The target was the cell wall-active antibiotics response 4TMS protein YvqF from Blastococcus, or possibly one domain of it.

Target sequence: MSEPSWSSVVRRLRPWIVGWFSFQAVVALAGFFTAWRRNEGDATSTSIRRVVTHNGLELRPTNPDLSRLRVDLAMAGGEIDLTALPLPAHGIDLTVRMGMAGLAVRVPADWRVWWRFRGLGGIGADGAVQRTHDEHAADLRIHAVVVLGGLGVESGGLSASPPPG

Starting minibinder sequence: NELKEFLKEFKELRKETLKEFLKIIKSFGNPFYVDTPEGRMSAKEAYKEMYFLFNKLMFYSFAIIALKEEIKEQQ

Modelled complex:
């Protein structure tokens, strides 16, 4: 009866805290292992895949022939900057899967962007972004599945000029 | 009695934290920028705040469970 009430509460609380952080550690390890096995490409590649957990993603592709981006985020935040690219000849497919995550995608203002969004959260674009409802006419096609979080598309100015001559 | 006061306090803290968390979720429905009294958040900043608030919610929930069990044990 003379024991402080807090010591008893802390003992009851400790297993929950340990369980929660252990769960997060397992998710982080699974994400690291998956990234080790499945990540591909760099900023100069035509196809890029990133799996990120408990970390940040910053990606600025530079290859004008980029055609595919695949990004899986779990308990993570990220930014993809496409403003170094000229207008793509055949468009770019961006596939996003997110769990408790946020992603920003910067596109040149003269790109037409199409998206399909499923899940709990939101996707949208600032007013300077040109949204198209024709998937096949789009310069960027986004397929997003989100449990908790959001995907923002923002204008980053005009497309990079092609090299002279 | 002391434990009951702490229980009430943690329930209020959880309620306030939930309100902040839901503001961020609703801002993803008007996506890209989360408006706060301090200004607009980027998507990356909004994720970090959402993650921080979610961990606070989990901690308050665990604390509430622990307090309820201790109060019941003392009865």
């Amino acid at each position: 009866m003379s024991e402080p009430s807090w010591s008893s509460v802390v003992r009851r609380l400790r297993p929950w805290i340990v369980g929660w952080f252990s769960f997060q550690a397992v998710v982080a390890l699974a994400g690291f292992f998956t990234a080790w096995r499945r990540n591909e490409g760099d900023a100069t590649s035509t196809s890029i895949r990133r799996v990120v957990t408990h970390n940040g993603l910053e990606l600025r592709p530079t290859n004008p022939d980029l055609s595919r981006l695949r990004v899986d985020l779990a308990m993570a935040g990220g930014e993809i900057d496409l403003t170094a690219l000229p207008l793509p000849a055949h468009g770019i497919d961006l596939t996003v899967r997110m769990g408790m995550a946020g992603l920003a995608v910067r596109v040149p203002a003269d790109w037409r962007v199409w998206w399909r969004f499923r899940g709990l959260g939101g996707i949208g674009a600032d007013g300077a972004v040109q949204r198209t409802h024709d998937e096949h006419a789009a310069d960027l096609r986004i397929h997003a599945v989100v449990v908790l979080g959001g995907l923002g598309v923002e204008s980053g100015g005009l497309s990079a000029s092609p090299p002279p001559g | 009695n002391e434990l009951k006061e702490f229980l009430k306090e943690f329930k209020e803290l959880r309620k306030e934290t939930l309100k902040e968390f839901l503001k961020i979720i609703k801002s993803f429905g008007n996506p890209f920028y989360v408006d706060t009294p301090e200004g607009r958040m980027s998507a990356k900043e909004a994720y970090k705040e959402m993650y921080f608030l979610f961990n606070k919610l989990m901690f308050y929930s665990f604390a509430i469970i622990a307090l309820k069990e201790e109060i019941k044990e003392q009865q």

All structures and binding outcomes described here were computed, and none was measured.

## Trial 1: positions 3 and 58

With Leu3→Lys and Met58→Leu, the binder was inferior by the score to the starting design, which remained the running best. Leu3, in its first helix, had rested against target Ser5, and Met58, in its second, against target Trp20. The variant could not be placed reliably on the target, so the effect of each change was unclear.

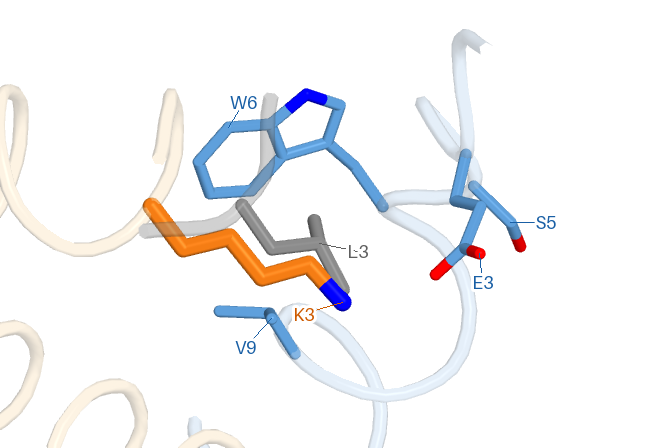
Leu3→Lys near target Ser5, Trp6 and Val9, with the old side chain gray, the new one orange and target residues blue. Here and below, any dashes link polar atoms that lie close in one sampled model; the text follows the consensus of the predictions, so the two can differ.

## Trial 2: positions 2, 31 and 55

Glu2→Tyr, Pro31→Phe and Asn55→Met gave a design predicted to bind more weakly, and were dropped. Tyr2 gained a hydrogen bond to target Ser5, and Phe31, in the loop between the binder's helices, reached target Gly124. Met55 lay against target Trp20 but lacked the hydrogen bond that asparagine had made to it, a loss that may have outweighed both gains.

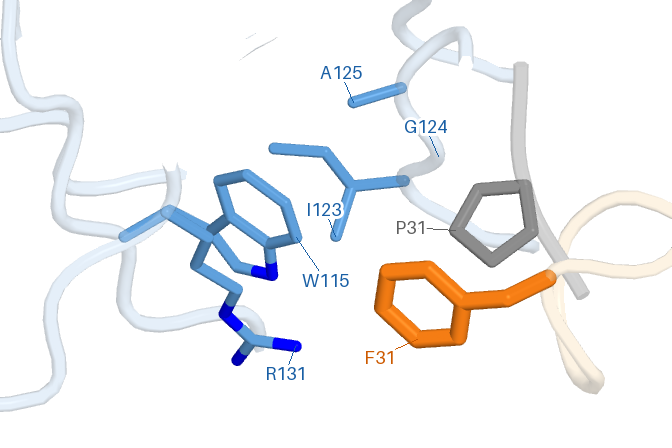
Pro31→Phe near target Ile123, Gly124 and Ala125, with the old binder superimposed on the new pose.

## Trial 3: positions 2, 70 and 73

The combination of Glu2→Arg, Glu70→Asn and Glu73→Trp was far inferior by the score and was discarded. Glu2 had only grazed target Trp6, but Glu70 and Glu73, near the end of the second helix, had both formed salt bridges with target Arg12. No dependable pose emerged, though removing negative charge beside this arginine was a plausible cause.

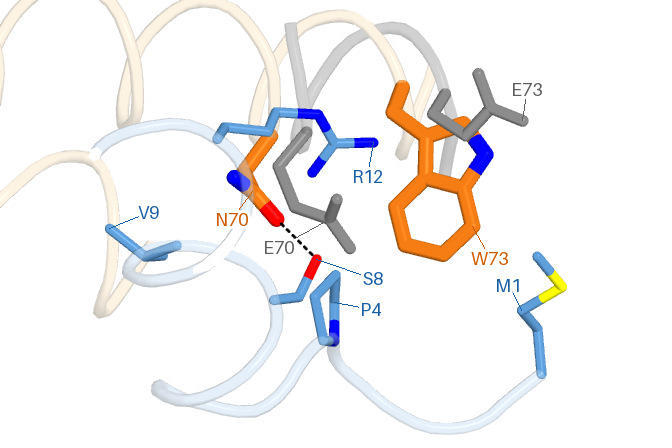
Glu70→Asn and Glu73→Trp near target Ser8, Val9 and Arg12.

## Trial 4: positions 58 and 62

Met58→Arg with Phe62→Leu was predicted to bind much more weakly, leaving the running best unchanged. Binder Met58 and Phe62 had covered a hydrophobic helical surface formed by target Trp16, Ile17 and Trp20. The variant's placement was uncertain, but an added charge and a lost aromatic ring probably suited that surface poorly.

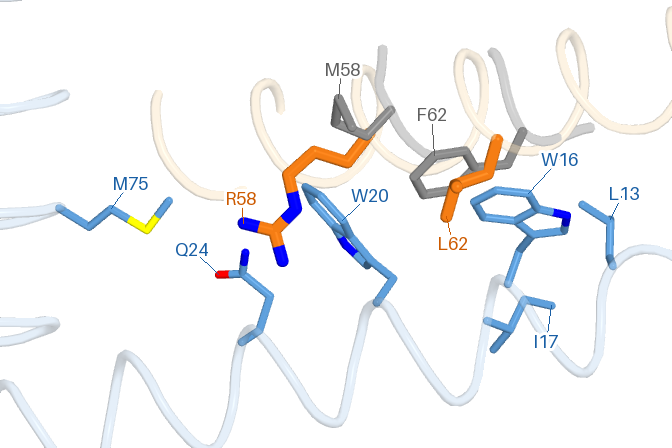
Met58→Arg and Phe62→Leu near target Trp16, Ile17 and Trp20.

## Trial 5: positions 28 and 32

After Phe28→His and Phe32→Arg in the binder's loop, the score was essentially level, and the starting design was retained. Phe28 had lain over target Gly122, Gly149 and Gly150, whereas histidine only skimmed the surface. Arg32 gave up phenylalanine's contact with target Gly152 but formed salt bridges with target Asp126 and Glu154. Charge pairing may have offset the lost packing.

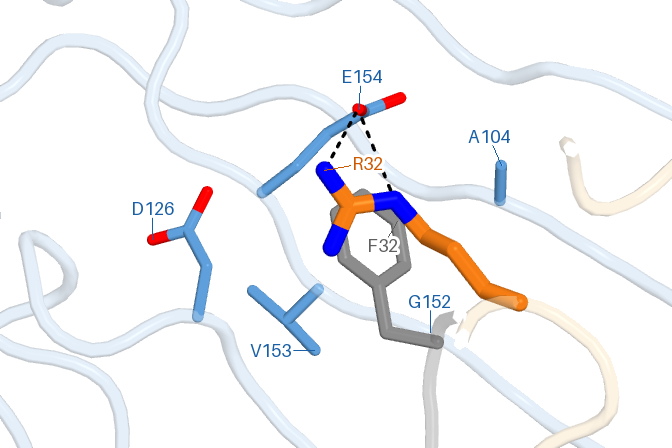
Phe32→Arg near target Asp126, Gly152 and Glu154.

## Trial 6: positions 3 and 69

Leu3→Tyr and Glu69→Leu were inferior by the score and were not kept. Tyr3 added target Val9 to the existing contact with Ser5. Leu69 still touched target Arg12 but could not form glutamate's salt bridge, which suggested that nonpolar contact was a poor substitute for charge there.

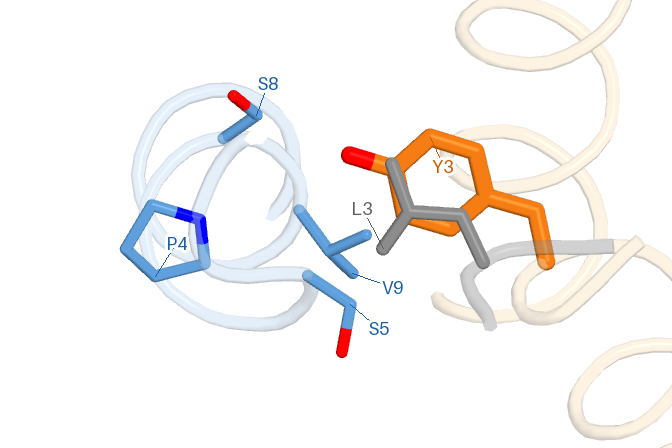
Leu3→Tyr near target Ser5, Ser8 and Val9.

## Trial 7: positions 31 and 50

The design carrying Pro31→Gly and Met50→Ile was predicted to bind more tightly and became the running best. Neither new residue made much contact. Gly31 brushed the target around Gly124, where proline had made no lasting contact, and Ile50, in the second helix, lost methionine's packing against target Met100 and Gly149.

Elsewhere, binder Ile25, Phe32 and Tyr51 gained packing against target Leu148, Ala104 and Gln24, respectively, while binder Tyr47 lost its hydrogen bonds to the target backbone. A more flexible loop may have let the binder settle differently, but the two changes were not tested separately.

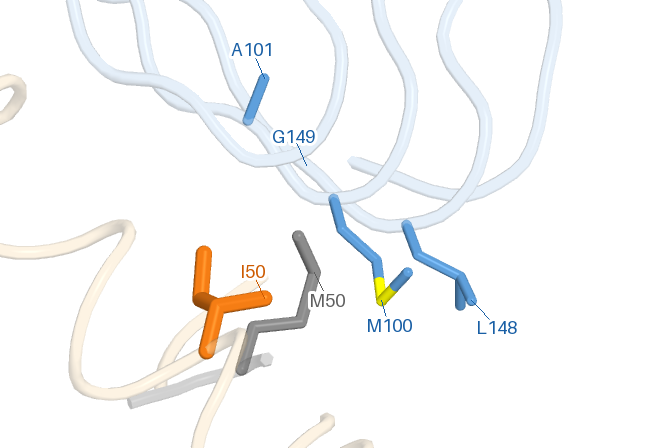
Met50→Ile near target Met100, Leu148 and Gly149.

## Trial 8: positions 30 and 55

Asn30→Ile and Asn55→Tyr were predicted to weaken binding greatly and were rejected. Loop residue Asn30 had made no stable contact, while binder Asn55 had been hydrogen-bonded to target Trp20. The resulting pose was unreliable, but the outcome, like that with methionine, was consistent with a preference for a small polar side chain at position 55.

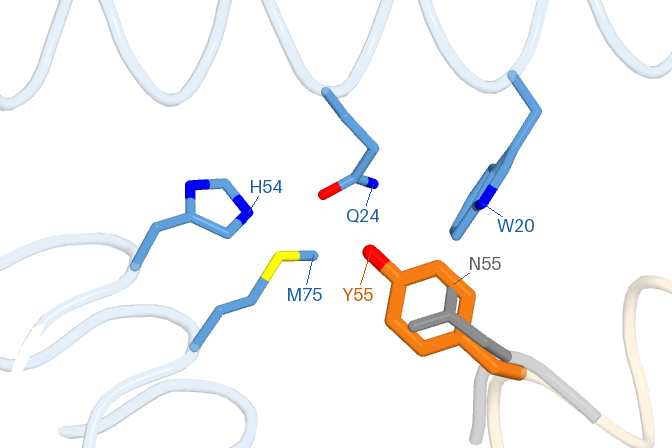
Binder Asn55→Tyr near target Trp20, Gln24 and His54.

## Trial 9: positions 31 and 62

Gly31→His with Phe62→Leu was far inferior by the score, so the running best stood. The changes replaced a lightly contacting loop glycine and the ring that lay on target Trp16 and Trp20, and no clear binding arrangement was found. Leu62 had also appeared in the large decline of trial 4, which cast suspicion on it, although histidine could have hindered the loop too.

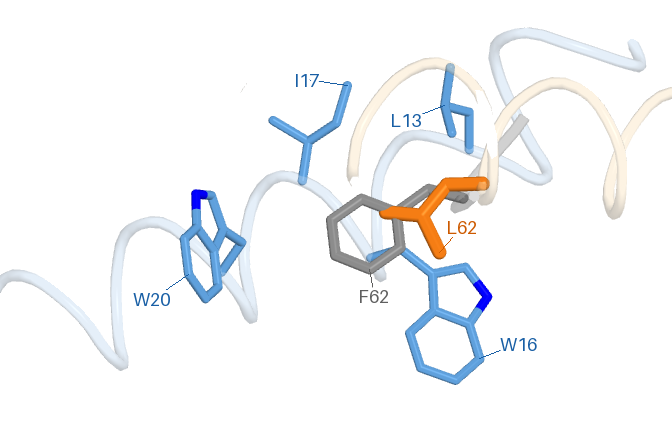
Phe62→Leu near target Leu13, Trp16 and Trp20.

## Trial 10: positions 47 and 48

Tyr47→Gly and Lys48→Phe, neighbours in the second helix, were superior by the score and were carried forward. Tyr47 had packed against target Met75, Ala76, Gly77 and Ala101, whereas glycine made only glancing contact. Phe48, replacing a lysine with no consistent partner, lay against target Asn55, Ala76 and Gly77.

In effect, the aromatic ring had moved one position along, still covering small strand residues that leave a flat surface exposed. Binder Phe28 also gained a backbone hydrogen bond with target Gly124, and Ile50 reached target Met100. Removing the tyrosine may have allowed a closer fit.

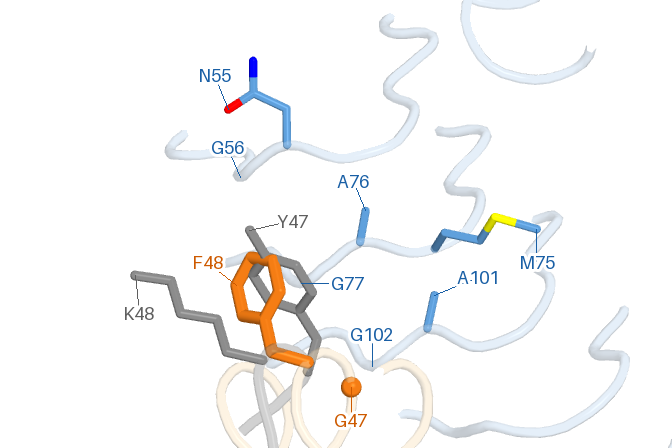
Tyr47→Gly and Lys48→Phe near target Asn55, Ala76, Gly77 and Ala101.

## Trial 11: positions 28 and 69

Weaker binding was predicted for Phe28→Tyr with Glu69→His, and the pair was set aside. Tyr28 preserved most of phenylalanine's contacts, exchanging target Gly102 for Leu151. His69 remained against target Arg12 without a salt bridge. As with Leu69, the missing negative charge seemed the likelier cost.

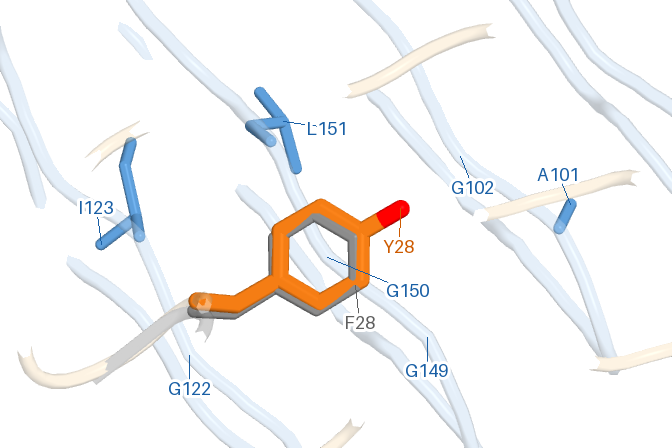
Phe28→Tyr near target Gly122, Gly149, Gly150 and Leu151.

## Trial 12: positions 43 and 51

Ala43→Arg and Tyr51→Arg, both in the second helix, were inferior by the score and were not adopted. Arg43 touched target Gly152 in place of Ala104. Arg51 hydrogen-bonded to the backbone of target Met75 but lost tyrosine's hydrogen bonds and packing with target Gln24 and His54. Binder Phe28, Phe32 and Phe48 also shed contacts, suggesting that the long side chains disturbed the fit along the target's strands.

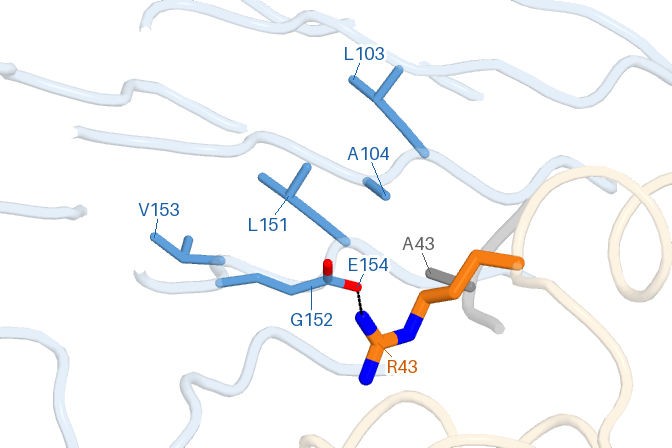
Ala43→Arg near target Ala104, Gly152 and Glu154.

## Trial 13: positions 43 and 48

With Ala43→Pro and Phe48→Lys, the binder was predicted to bind more weakly than the running best, which was kept. Pro43 maintained alanine's contact with target Ala104. Lys48, however, scarcely reached target Gly77, where phenylalanine had covered target Asn55, Ala76 and Gly77. With Tyr47 already gone, this patch had no ring over it, which probably explained the decline.

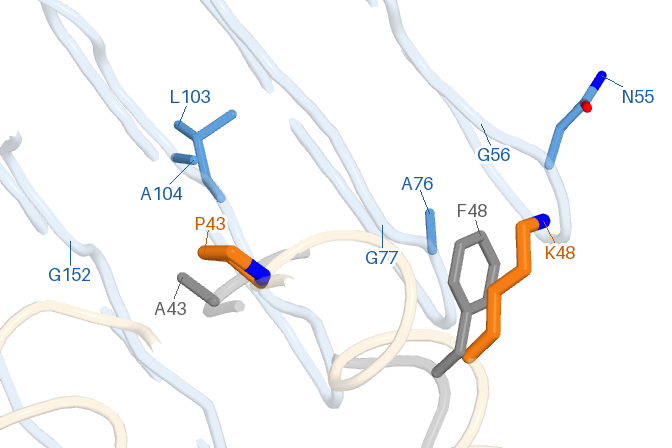
Ala43→Pro and Phe48→Lys near target Asn55, Ala76, Gly77 and Ala104.

## Trial 14: positions 62 and 73

The variant with Phe62→Trp and Glu73→Tyr was inferior by the score and was discarded. Trp62 added target Ile17 to the contacts with Trp16 and Trp20, but Tyr73 lost the salt bridge to target Arg12. Binder Ile65 also left target Trp16, and the hydrogen bonds from binder Asn55 to target Gln24 and from binder Phe28 to target Gly124 disappeared. Either the larger ring or the lost charge could have been responsible.

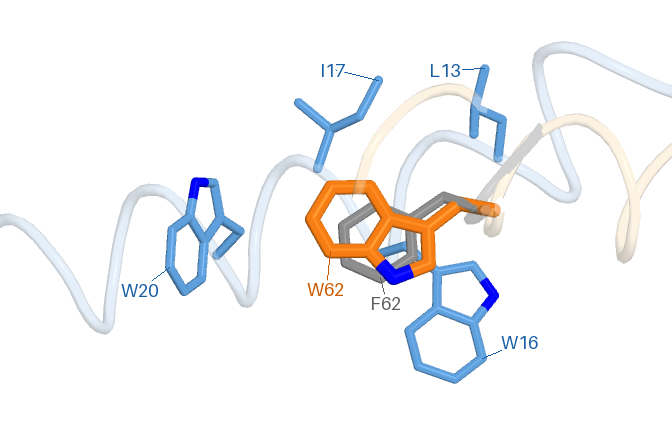
Phe62→Trp near target Trp16, Ile17 and Trp20.

## Trial 15: positions 58, 67 and 69

Much weaker binding was predicted after Met58→Trp, Leu67→Phe and Glu69→Lys, and none was retained. Trp58 still lay on target Trp20, and Phe67 reached target Trp6 as well as Val9. Lys69 replaced a salt bridge with a positive charge beside target Arg12. Repulsion could explain why the decline exceeded those with leucine or histidine, though the bulkier rings may have contributed.

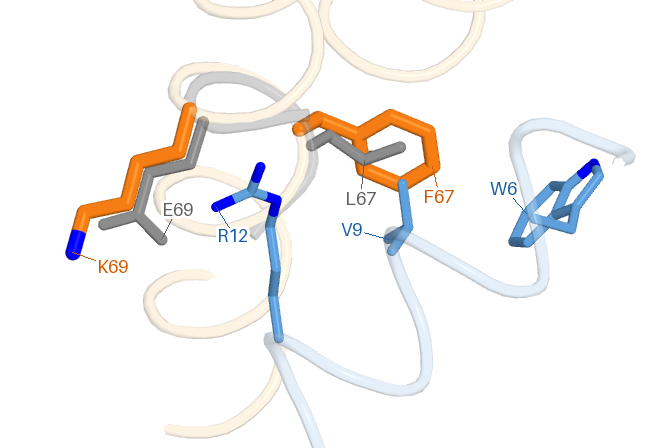
Leu67→Phe and Glu69→Lys near target Trp6, Val9 and Arg12.

## Trial 16: positions 59, 62 and 70

Phe59→His, Phe62→Tyr and Glu70→Asp were far inferior by the score and left the running best in place. His59 lost phenylalanine's packing on target Leu13 and Ile17, and Tyr62 moved from target Trp16 and Trp20 to Leu13. Asp70 kept its charge but no longer paired with target Arg12, perhaps because it was too short. Binder Phe28 and Phe32 also lost contacts, so the disruption extended to the loop.

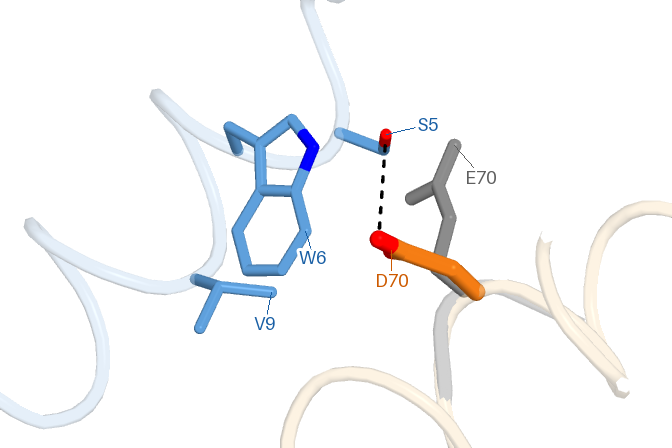
Glu70→Asp near target Ser5, Trp6 and Val9, with the old binder overlaid on the new pose.

## Trial 17: positions 40, 43 and 74

Arg40→Pro, Ala43→Pro and Gln74→Asn produced a design predicted to bind more tightly, which became the running best. Loop position 40 stayed clear of the target, and position 74 made only slight contact before and after. Pro43 extended alanine's packing from target Ala104 to Leu103 and Leu151, although binder Phe28 lost its backbone hydrogen bond and Leu3 and Glu70 lost some packing.

Proline's compact nonpolar ring may have suited this patch, and the two prolines may have stiffened the approach to the second helix. Pro43 could not be credited alone, since it had also accompanied Lys48 in the weaker design of trial 13.

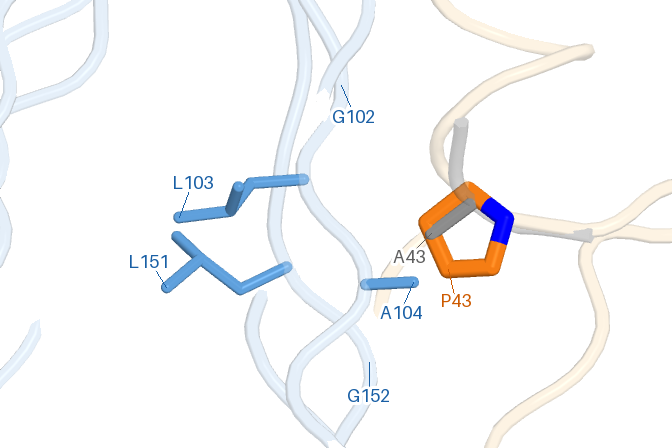
Ala43→Pro near target Leu103, Ala104 and Leu151.

## The final design and the target's preferences

The best design overall came from trial 17 and carried Pro31→Gly, Arg40→Pro, Ala43→Pro, Tyr47→Gly, Lys48→Phe, Met50→Ile and Gln74→Asn. It was far superior by the score to the starting design, and its interface was predicted with confidence.

Final sequence: NELKEFLKEFKELRKETLKEFLKIIKSFGNGFYVDTPEGPMSPKEAGFEIYFLFNKLMFYSFAIIALKEEIKENQ

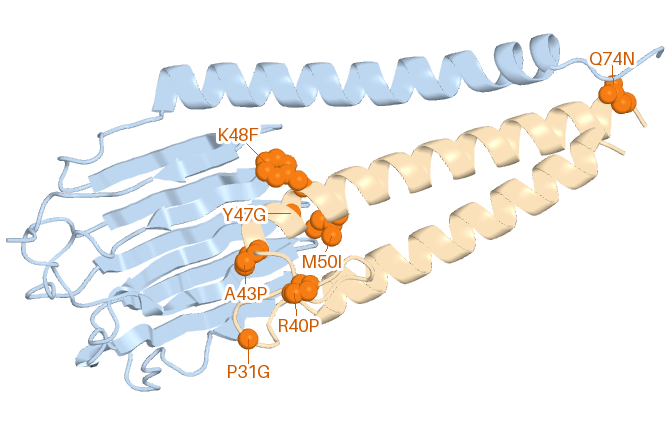
The final complex, with the target pale blue, the binder pale orange and side chains that differ from the start as orange spheres.

Because changes were always tested in groups, preferences at single positions remained inferences. Along the target's helices, the predictions favored hydrophobic binder residues Phe54, Met58, Phe59 and Phe62 over target Trp16, Ile17 and Trp20. They also favored binder Tyr51 and Asn55 as hydrogen-bond partners for target Gln24 and, in the asparagine's case, Trp20. Target Arg12 was best matched by glutamates at binder positions 69 and 70.

On the glycine-rich strands and adjoining loops, the predictions favored flat rings at binder positions 28 and 48, glycine at 31 and 47, and a compact nonpolar residue at 43. Binder Phe32 and Lys44 completed this surface, the lysine pairing with target Glu58, and arginine appeared tolerable at position 32.

The predictions disfavored designs that removed or reversed the negative charge near target Arg12, replaced binder Met58 or Phe62, enlarged binder Asn55, put arginine at 43 and 51, or left target Ala76 and Gly77 without an aromatic partner.